The target is a DUF2249 domain-containing protein from Pseudomonadota.

Target sequence: MQRRLDLRGLPPPQPMECILAALATLPPGGRLFALTPMRPLPLLSMLEADGFRWRLRDLQGGGTALRIRHAQPAQA

Starting minibinder sequence: DELRELPEDLSSRQIGDVFRAALEAYQAARARGEPGITRDDLRRILRARGHERYLDEFARVLVRNGIVAP

The two are predicted to dock like this:
């Protein structure tokens, strides 16, 4: 299941706040897709620290597409 | 990677800790009706973690991201 957010109309740091709030309720195996007005470097650093995986792509004409999911768990 | 704007000798955990502390301070400042945290607020956050020498680097990123007031 993938949750989708278009945050390109929001002033910083609101896009980052929205993404963090959405991630707080993201179930394991869930994915978040977000469009942001710019690369959210502070967010990406926090995601790395919290064990999320992410990929981004710059959009033609400005903005960024960001995909986020939980890091794959090690098998028990 | 795209995170090379920040000090290379700090780990992702160290950098993420600073940004998380700055975001939390930002949210408190907004609750008080302020537009964001100050450069001095960021200096204190960095000093507490031993990273004050990187104030300019962190400030540049955090001003761009709306957390530190210009």
């Amino acid at each position: 299941m993938q949750r989708r957010l278009d945050l390109r109309g929001l002033p910083p740091p609101q896009p980052m706040e929205c993404i963090l709030a959405a991630l707080a309720t993201l179930p394991p195996g869930g994915r978040l897709f977000a469009l942001t007005p710019m690369r959210p470097l502070p967010l990406l650093s926090m995601l790395e620290a919290d064990g999320f995986r992410w990929r981004l792509r710059d959009l033609q004409g400005g903005g960024t597409a960001l995909r986020i999911r939980h890091a794959q768990p090690a098998q028990a | 990677d795209e995170l090379r704007e920040l000090p290379e000798d700090l780990s992702s955990r160290q950098i993420g800790d600073v940004f998380r502390a700055a975001l939390e301070a930002y949210q408190a400042a907004r609750a008080r009706g302020e537009p964001g945290i100050t450069r001095d607020d960021l200096r204190r956050i960095l000093r507490a973690r031993g990273h004050e020498r990187y104030l300019d680097e962190f400030a540049r990123v955090l001003v761009r991201n709306g957390i530190v007031a210009p």

All structures and binding outcomes here are computed predictions, not measurements.

## Design 1

Does changing binder isoleucine 15 to arginine and asparagine 65 to histidine enhance predicted affinity over the starting design?

Yes, greatly. In helix 3, Asn65 packs against target Pro42 alone, whereas His65 also reaches Met16, Met38 and Pro40. Arg15 only grazes the target. The ring plausibly covers this nonpolar patch better, though neither replacement is tested alone. This design becomes the parent, the best so far and the base for further replacements.

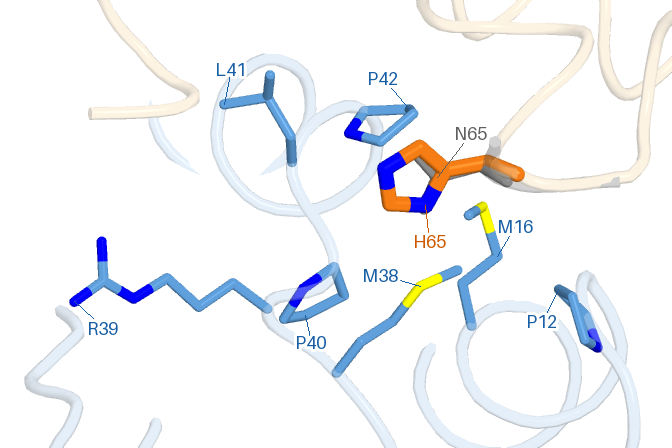
Asparagine 65 to histidine near target Met16, Met38, Pro40 and Pro42, with the old side chain gray, the new orange and target residues blue. Here and below, any dashes link polar atoms that lie close in one sampled model; only those that persist from model to model count as bonds in the text.

## Design 2

With leucine 3 to aspartate and leucine 6 to isoleucine, does the binder gain or lose predicted affinity?

Neither, so the parent stays. Position 3 trades packing against target Leu41 for a salt bridge with Arg39, while the binder's Ile6 settles against that leucine, perhaps compensating.

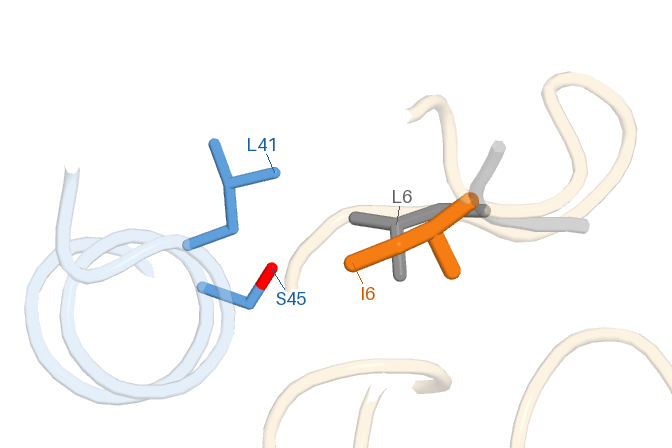
Leucine 6 to isoleucine near target Leu41 and Ser45.

## Design 3

Is changing tyrosine 26 to phenylalanine and arginine 32 to alanine predicted to strengthen or weaken binding?

Neither, and the parent is kept. Either ring rests on target Pro13, and position 32 makes no lasting contact. New salt bridges from binder Asp1 and Arg30 to target Arg39 and Glu17, respectively, bring no evident benefit.

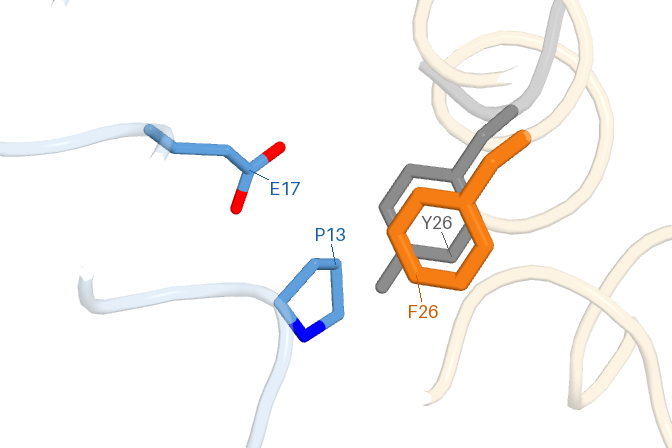
Tyrosine 26 to phenylalanine near target Pro13 and Glu17.

## Design 4

If glutamate 2 to phenylalanine and phenylalanine 19 to tyrosine were the only differences from the parent, would predicted binding stay the same?

Yes, roughly, and neither is adopted. Tyr19 keeps the packing against target Pro42, Ser45 and Met46, suggesting room for a hydroxyl, while Phe2 only brushes target Leu41.

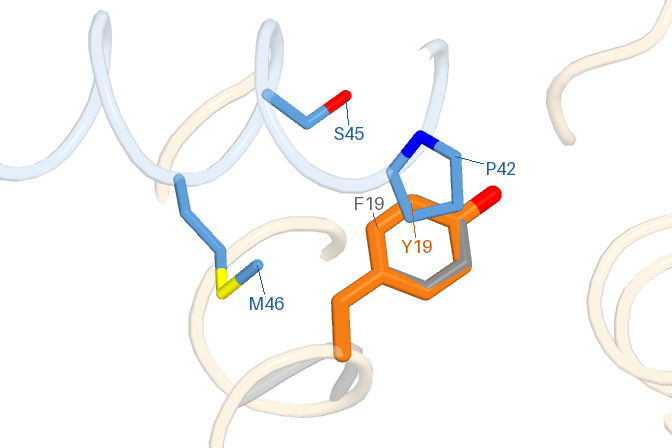
Phenylalanine 19 to tyrosine near target Pro42, Ser45 and Met46.

## Design 5

Do leucine 6 to phenylalanine and arginine 20 to leucine enhance affinity over the parent?

No, predicted affinity falls. Leu20 still meets target Met46 but cannot form arginine's salt bridge with target Asp50, a likely cost. Phe6 finds no stable contact.

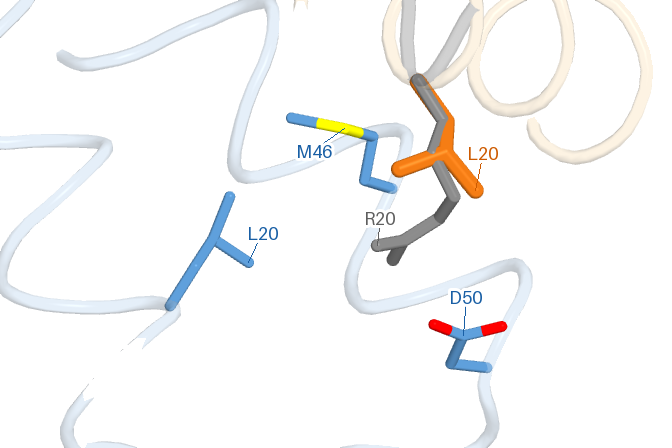
Arginine 20 to leucine near target Met46 and Asp50.

## Design 6

Does the binder gain or lose affinity with arginine 15 to leucine and phenylalanine 19 to leucine?

It loses much of its predicted affinity. Leu19 retains target Pro42 and Met46 but not Ser45, and position 15 no longer skims target Glu48. Both a broad ring and a positive charge near that glutamate may matter.

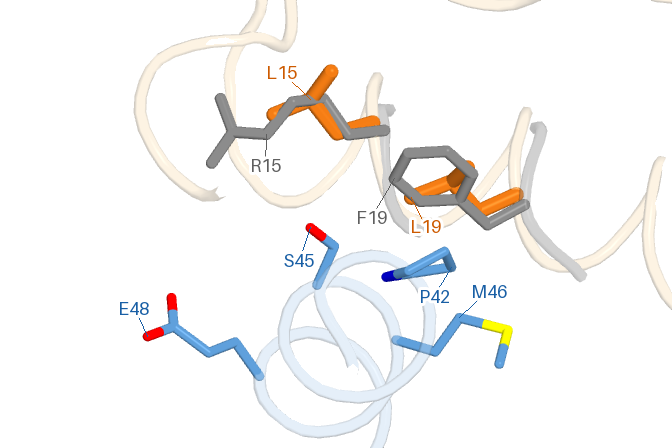
Phenylalanine 19 to leucine and arginine 15 to leucine near target Pro42, Ser45, Met46 and Glu48.

## Design 7

Are leucine 3 to glutamate, glutamate 8 to lysine and tyrosine 26 to phenylalanine predicted to strengthen or weaken binding?

They are predicted to strengthen it, and this becomes the parent. Glu3 and Lys8 have no lasting target contacts, Phe26 stays on target Pro13, and binder Arg30 gains a salt bridge with target Glu17. Design 3 has the same ring and bridge without improving, so the contacts leave this gain unexplained.

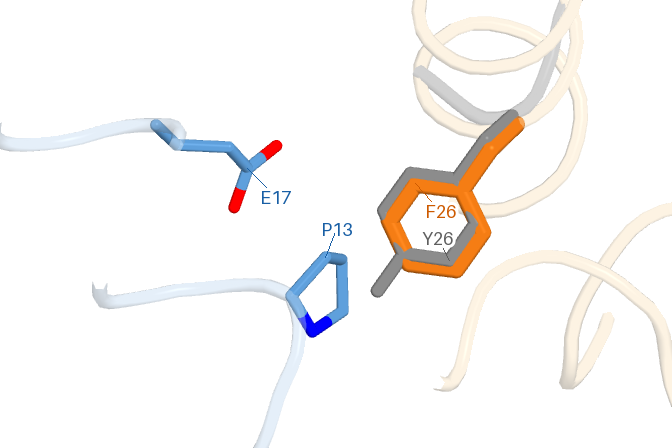
Tyrosine 26 to phenylalanine beside target Pro13 and Glu17.

## Design 8

If the new parent took only leucine 6 to valine and histidine 65 to phenylalanine, would binding stay the same?

No, predicted binding drops sharply. Val6 loses a faint contact with target Ser45. Phe65 adds target Met16 and Arg39 to the histidine's Met38, Pro40 and Pro42, so wider contact is no guarantee of improvement. The smaller, more polar histidine may suit this site better.

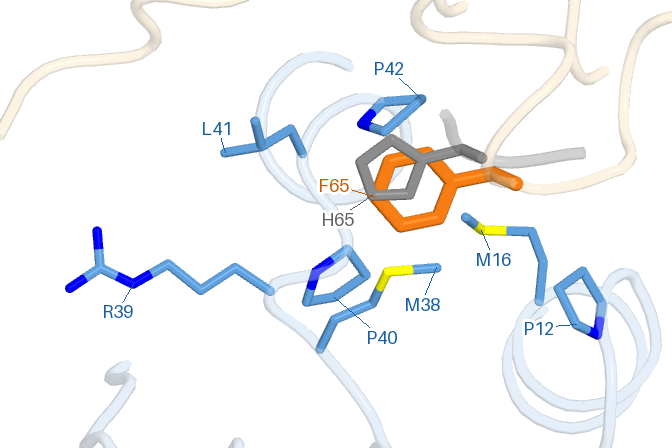
Histidine 65 to phenylalanine near target Met16, Met38, Arg39, Pro40 and Pro42.

## Design 9

Does combining leucine 6 to valine with leucine 62 to valine enhance affinity?

No, modelled affinity is diminished. The shorter side chains lose light contacts with target Ser45 and Pro42, respectively, and binder Arg30 loses its bridge to target Glu17. Any of these losses could contribute.

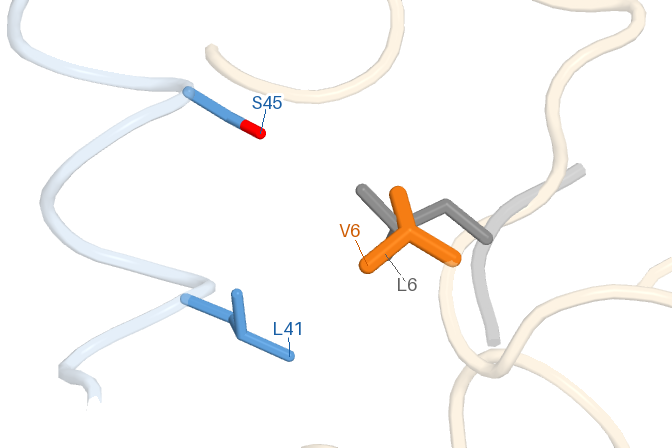
Leucine 6 to valine near target Leu41 and Ser45.

## Design 10

Is affinity gained or lost with arginine 15 to phenylalanine and leucine 23 to phenylalanine?

A loss is predicted. Phe23 leaves target Pro13, keeps Glu17 and reaches Met16, Leu20 and Met46, while binder Phe15 remains peripheral. Binder Gln27 loses its hydrogen bond to target Glu17, perhaps displaced by the bulkier residue 23.

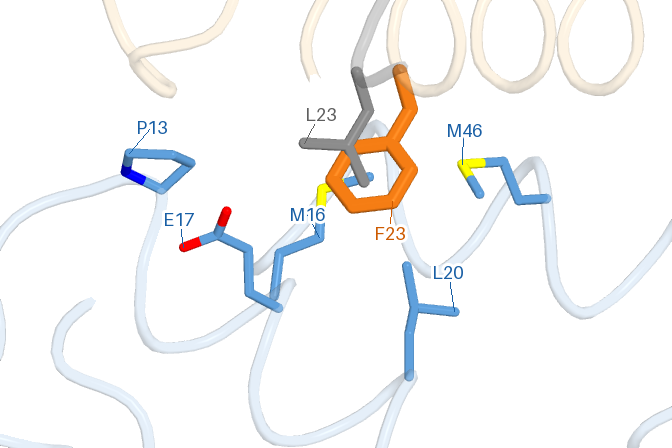
Leucine 23 to phenylalanine near target Pro13, Met16, Glu17, Leu20 and Met46.

## Design 11

Are leucine 23 to arginine, glutamine 27 to glutamate and glycine 66 to serine expected to strengthen or weaken binding?

They are expected to weaken it greatly. Arg23 brings charge against the nonpolar target Leu20 and Met46. Glu27 loses the hydrogen bond to target Glu17, which may repel it. Ser66 meets target Pro12, while binder Ile67 leaves target Pro13.

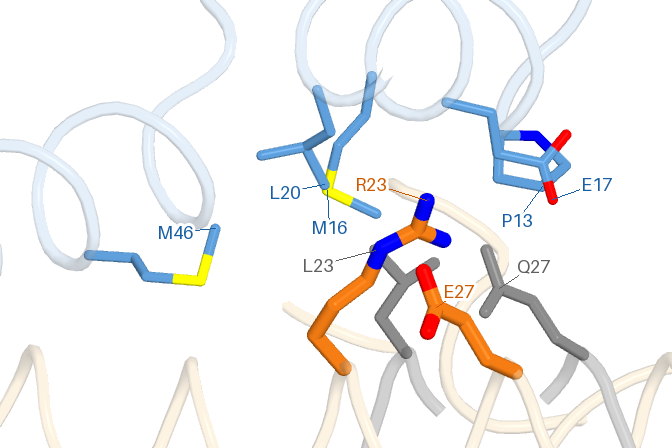
Leucine 23 to arginine and glutamine 27 to glutamate near target Glu17, Leu20 and Met46.

## Design 12

Would binding hold steady with only glycine 16 to phenylalanine and phenylalanine 26 to tyrosine?

No, a large decrease is predicted, although Tyr26 hydrogen-bonds to target Glu17. Phe16 presses on target Ser45 and Ala49, which glycine only skims. Binder Ser12 loses target Glu48 and binder Phe19 loses target Met46, suggesting that the added bulk shifts helix 1.

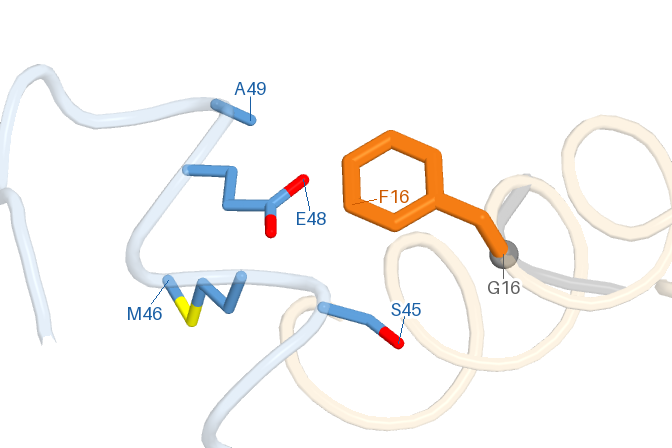
Glycine 16 to phenylalanine near target Ser45 and Ala49, with the old binder laid onto the new pose.

## Design 13

Do glutamate 2 to glutamine and leucine 6 to asparagine enhance affinity?

No, predicted affinity is far lower. These loop positions lose their respective contacts with target Leu41 and Ser45, and binder Ser12 and Phe19 again part from target Glu48 and Met46. The loop may help seat helix 1.

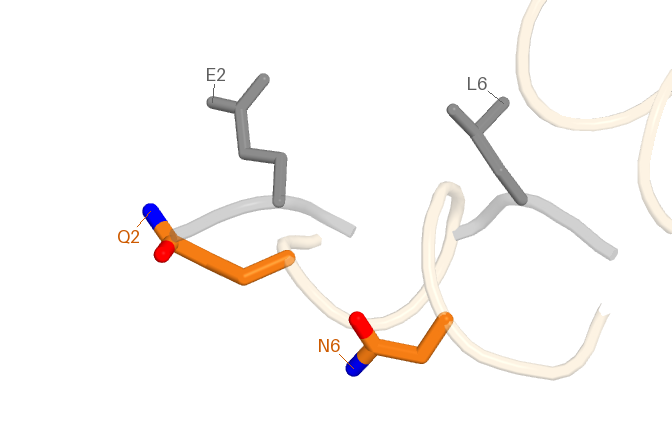
Glutamate 2 to glutamine and leucine 6 to asparagine, with the old binder laid onto the new pose and no target residue close enough to draw.

## Design 14

With leucine 6 to methionine and glycine 16 to valine, does the binder gain or lose affinity?

It is predicted to lose heavily. Met6 grazes target Leu41 instead of Ser45, which binder Val16 now presses against. Binder Ser12 and Phe19 lose the same contacts as in design 12, consistent with crowding at position 16, although design 13 loses them with glycine intact.

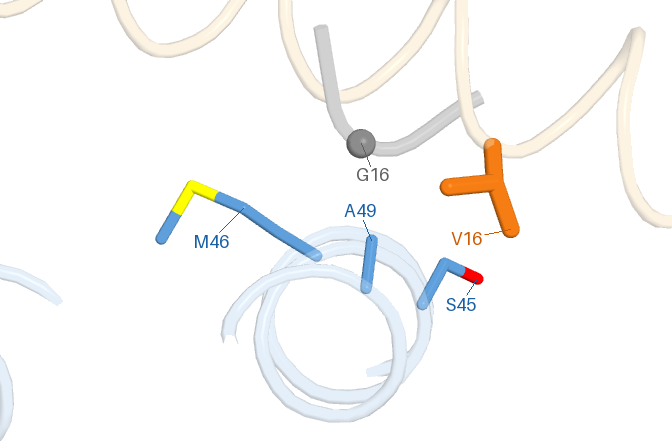
Glycine 16 to valine near target Ser45, Met46 and Ala49.

## Design 15

Are glutamate 2 to glutamine, phenylalanine 19 to methionine and phenylalanine 26 to methionine predicted to strengthen or weaken binding?

Much weaker binding is predicted. Gln2 lets go of target Leu41. Both methionines keep the rings' target partners, but flexible chains may fit against target Pro42 and Pro13 less snugly than flat, rigid rings.

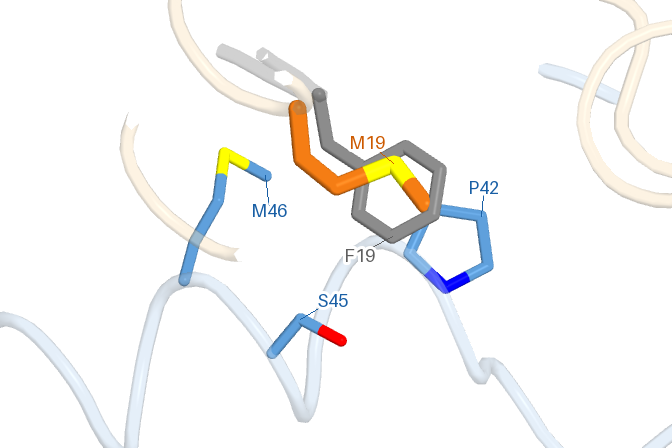
Phenylalanine 19 to methionine near target Pro42, Ser45 and Met46.

## Design 16

If serine 12 to aspartate and arginine 20 to tyrosine were the only replacements, would binding remain the same?

No, computed binding falls steeply. Asp12 loses serine's hydrogen bond to target Glu48, and Tyr20 offers target Asp50 a hydrogen bond in place of a salt bridge. Both make the binder more negative near acidic residues, which is probably unfavorable.

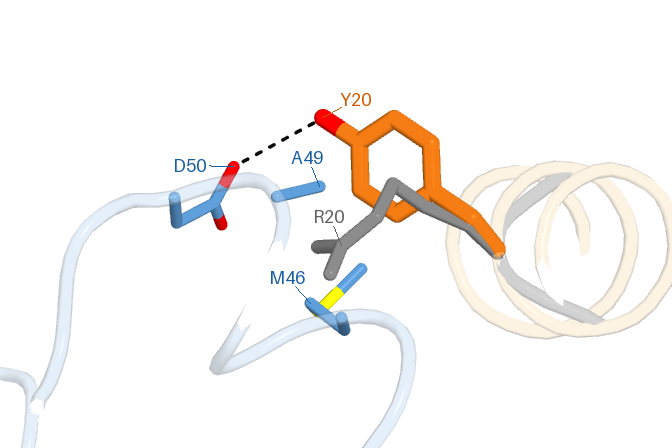
Arginine 20 to tyrosine near target Met46, Ala49 and Asp50, with the old binder laid onto the new pose.

## Design 17

Do phenylalanine 19 to lysine, phenylalanine 26 to histidine and leucine 62 to methionine enhance affinity?

No, predicted affinity is greatly diminished. Lys19 hydrogen-bonds to target Ser45 but loses Met46. Binder His26 adds a hydrogen bond to target Glu17, and binder Met62, like leucine, only brushes target Pro42. The polar gains apparently cannot offset lost nonpolar packing and hydrogen bonds elsewhere.

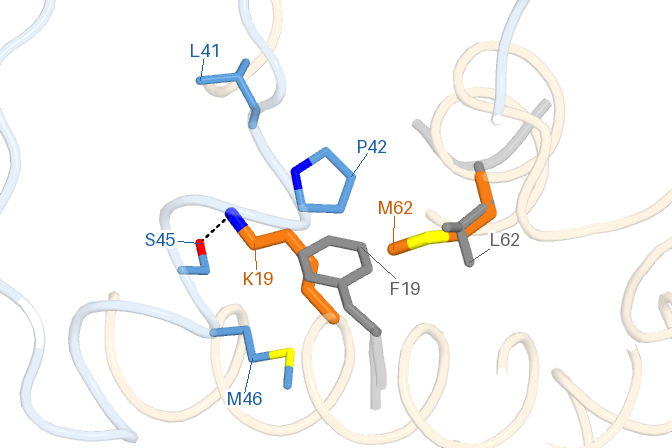
Phenylalanine 19 to lysine and leucine 62 to methionine near target Pro42, Ser45 and Met46.

## Design 18

Does changing glutamine 27 to lysine and glycine 66 to valine bring a gain or loss of affinity?

The prediction is a loss. Despite its complementary charge, Lys27 only grazes target Glu17, giving up glutamine's hydrogen bond. Val66 packs against target Pro12, but its loop may need glycine's flexibility.

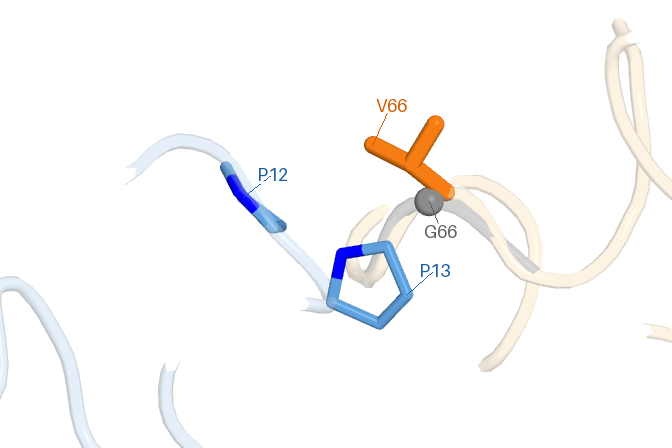
Glycine 66 to valine near target Pro12 and Pro13.

## What the predictions favor

Design 7 is the best overall, with far stronger predicted binding than the start. It carries leucine 3 to glutamate, glutamate 8 to lysine, isoleucine 15 to arginine, tyrosine 26 to phenylalanine and asparagine 65 to histidine.

Final sequence: DEERELPKDLSSRQRGDVFRAALEAFQAARARGEPGITRDDLRRILRARGHERYLDEFARVLVRHGIVAP

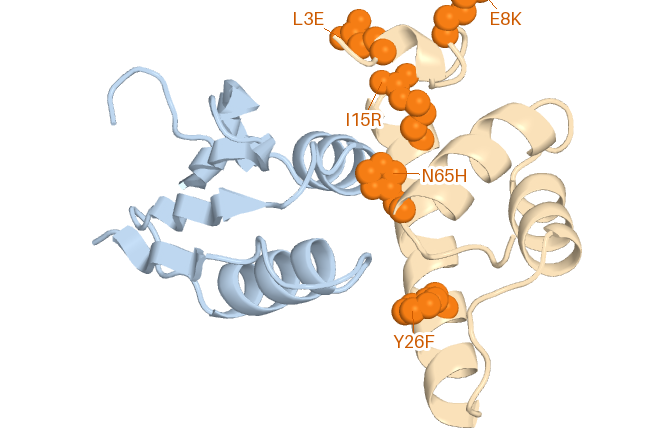
The final complex, with the target pale blue, the binder pale orange and side chains that differ from the start as orange spheres.

Because replacements always come in groups, individual preferences are inferred. The predictions favor rings against the target's prolines: phenylalanine or tyrosine at binder position 19 on Pro42, Ser45 and Met46, a similar ring at 26 on Pro13, and histidine at 65 on Met38, Pro40 and Pro42. Binder Leu23, Val61 and Ile67 complete the nonpolar packing. Around it, the target's acidic residues favor hydrogen-bond donors and positive charge, with binder Ser12 meeting Glu48, binder Arg20 meeting Asp50, and binder Gln27 and Arg30 meeting Glu17.

The predictions disfavor designs that replace the binder's glycines at 16 or 66, remove the ring at 19, put acids at 12 or 27, give up Arg20, or add bulk or charge at 23. Arginine is the safest choice at 15, and leucine or isoleucine at 6.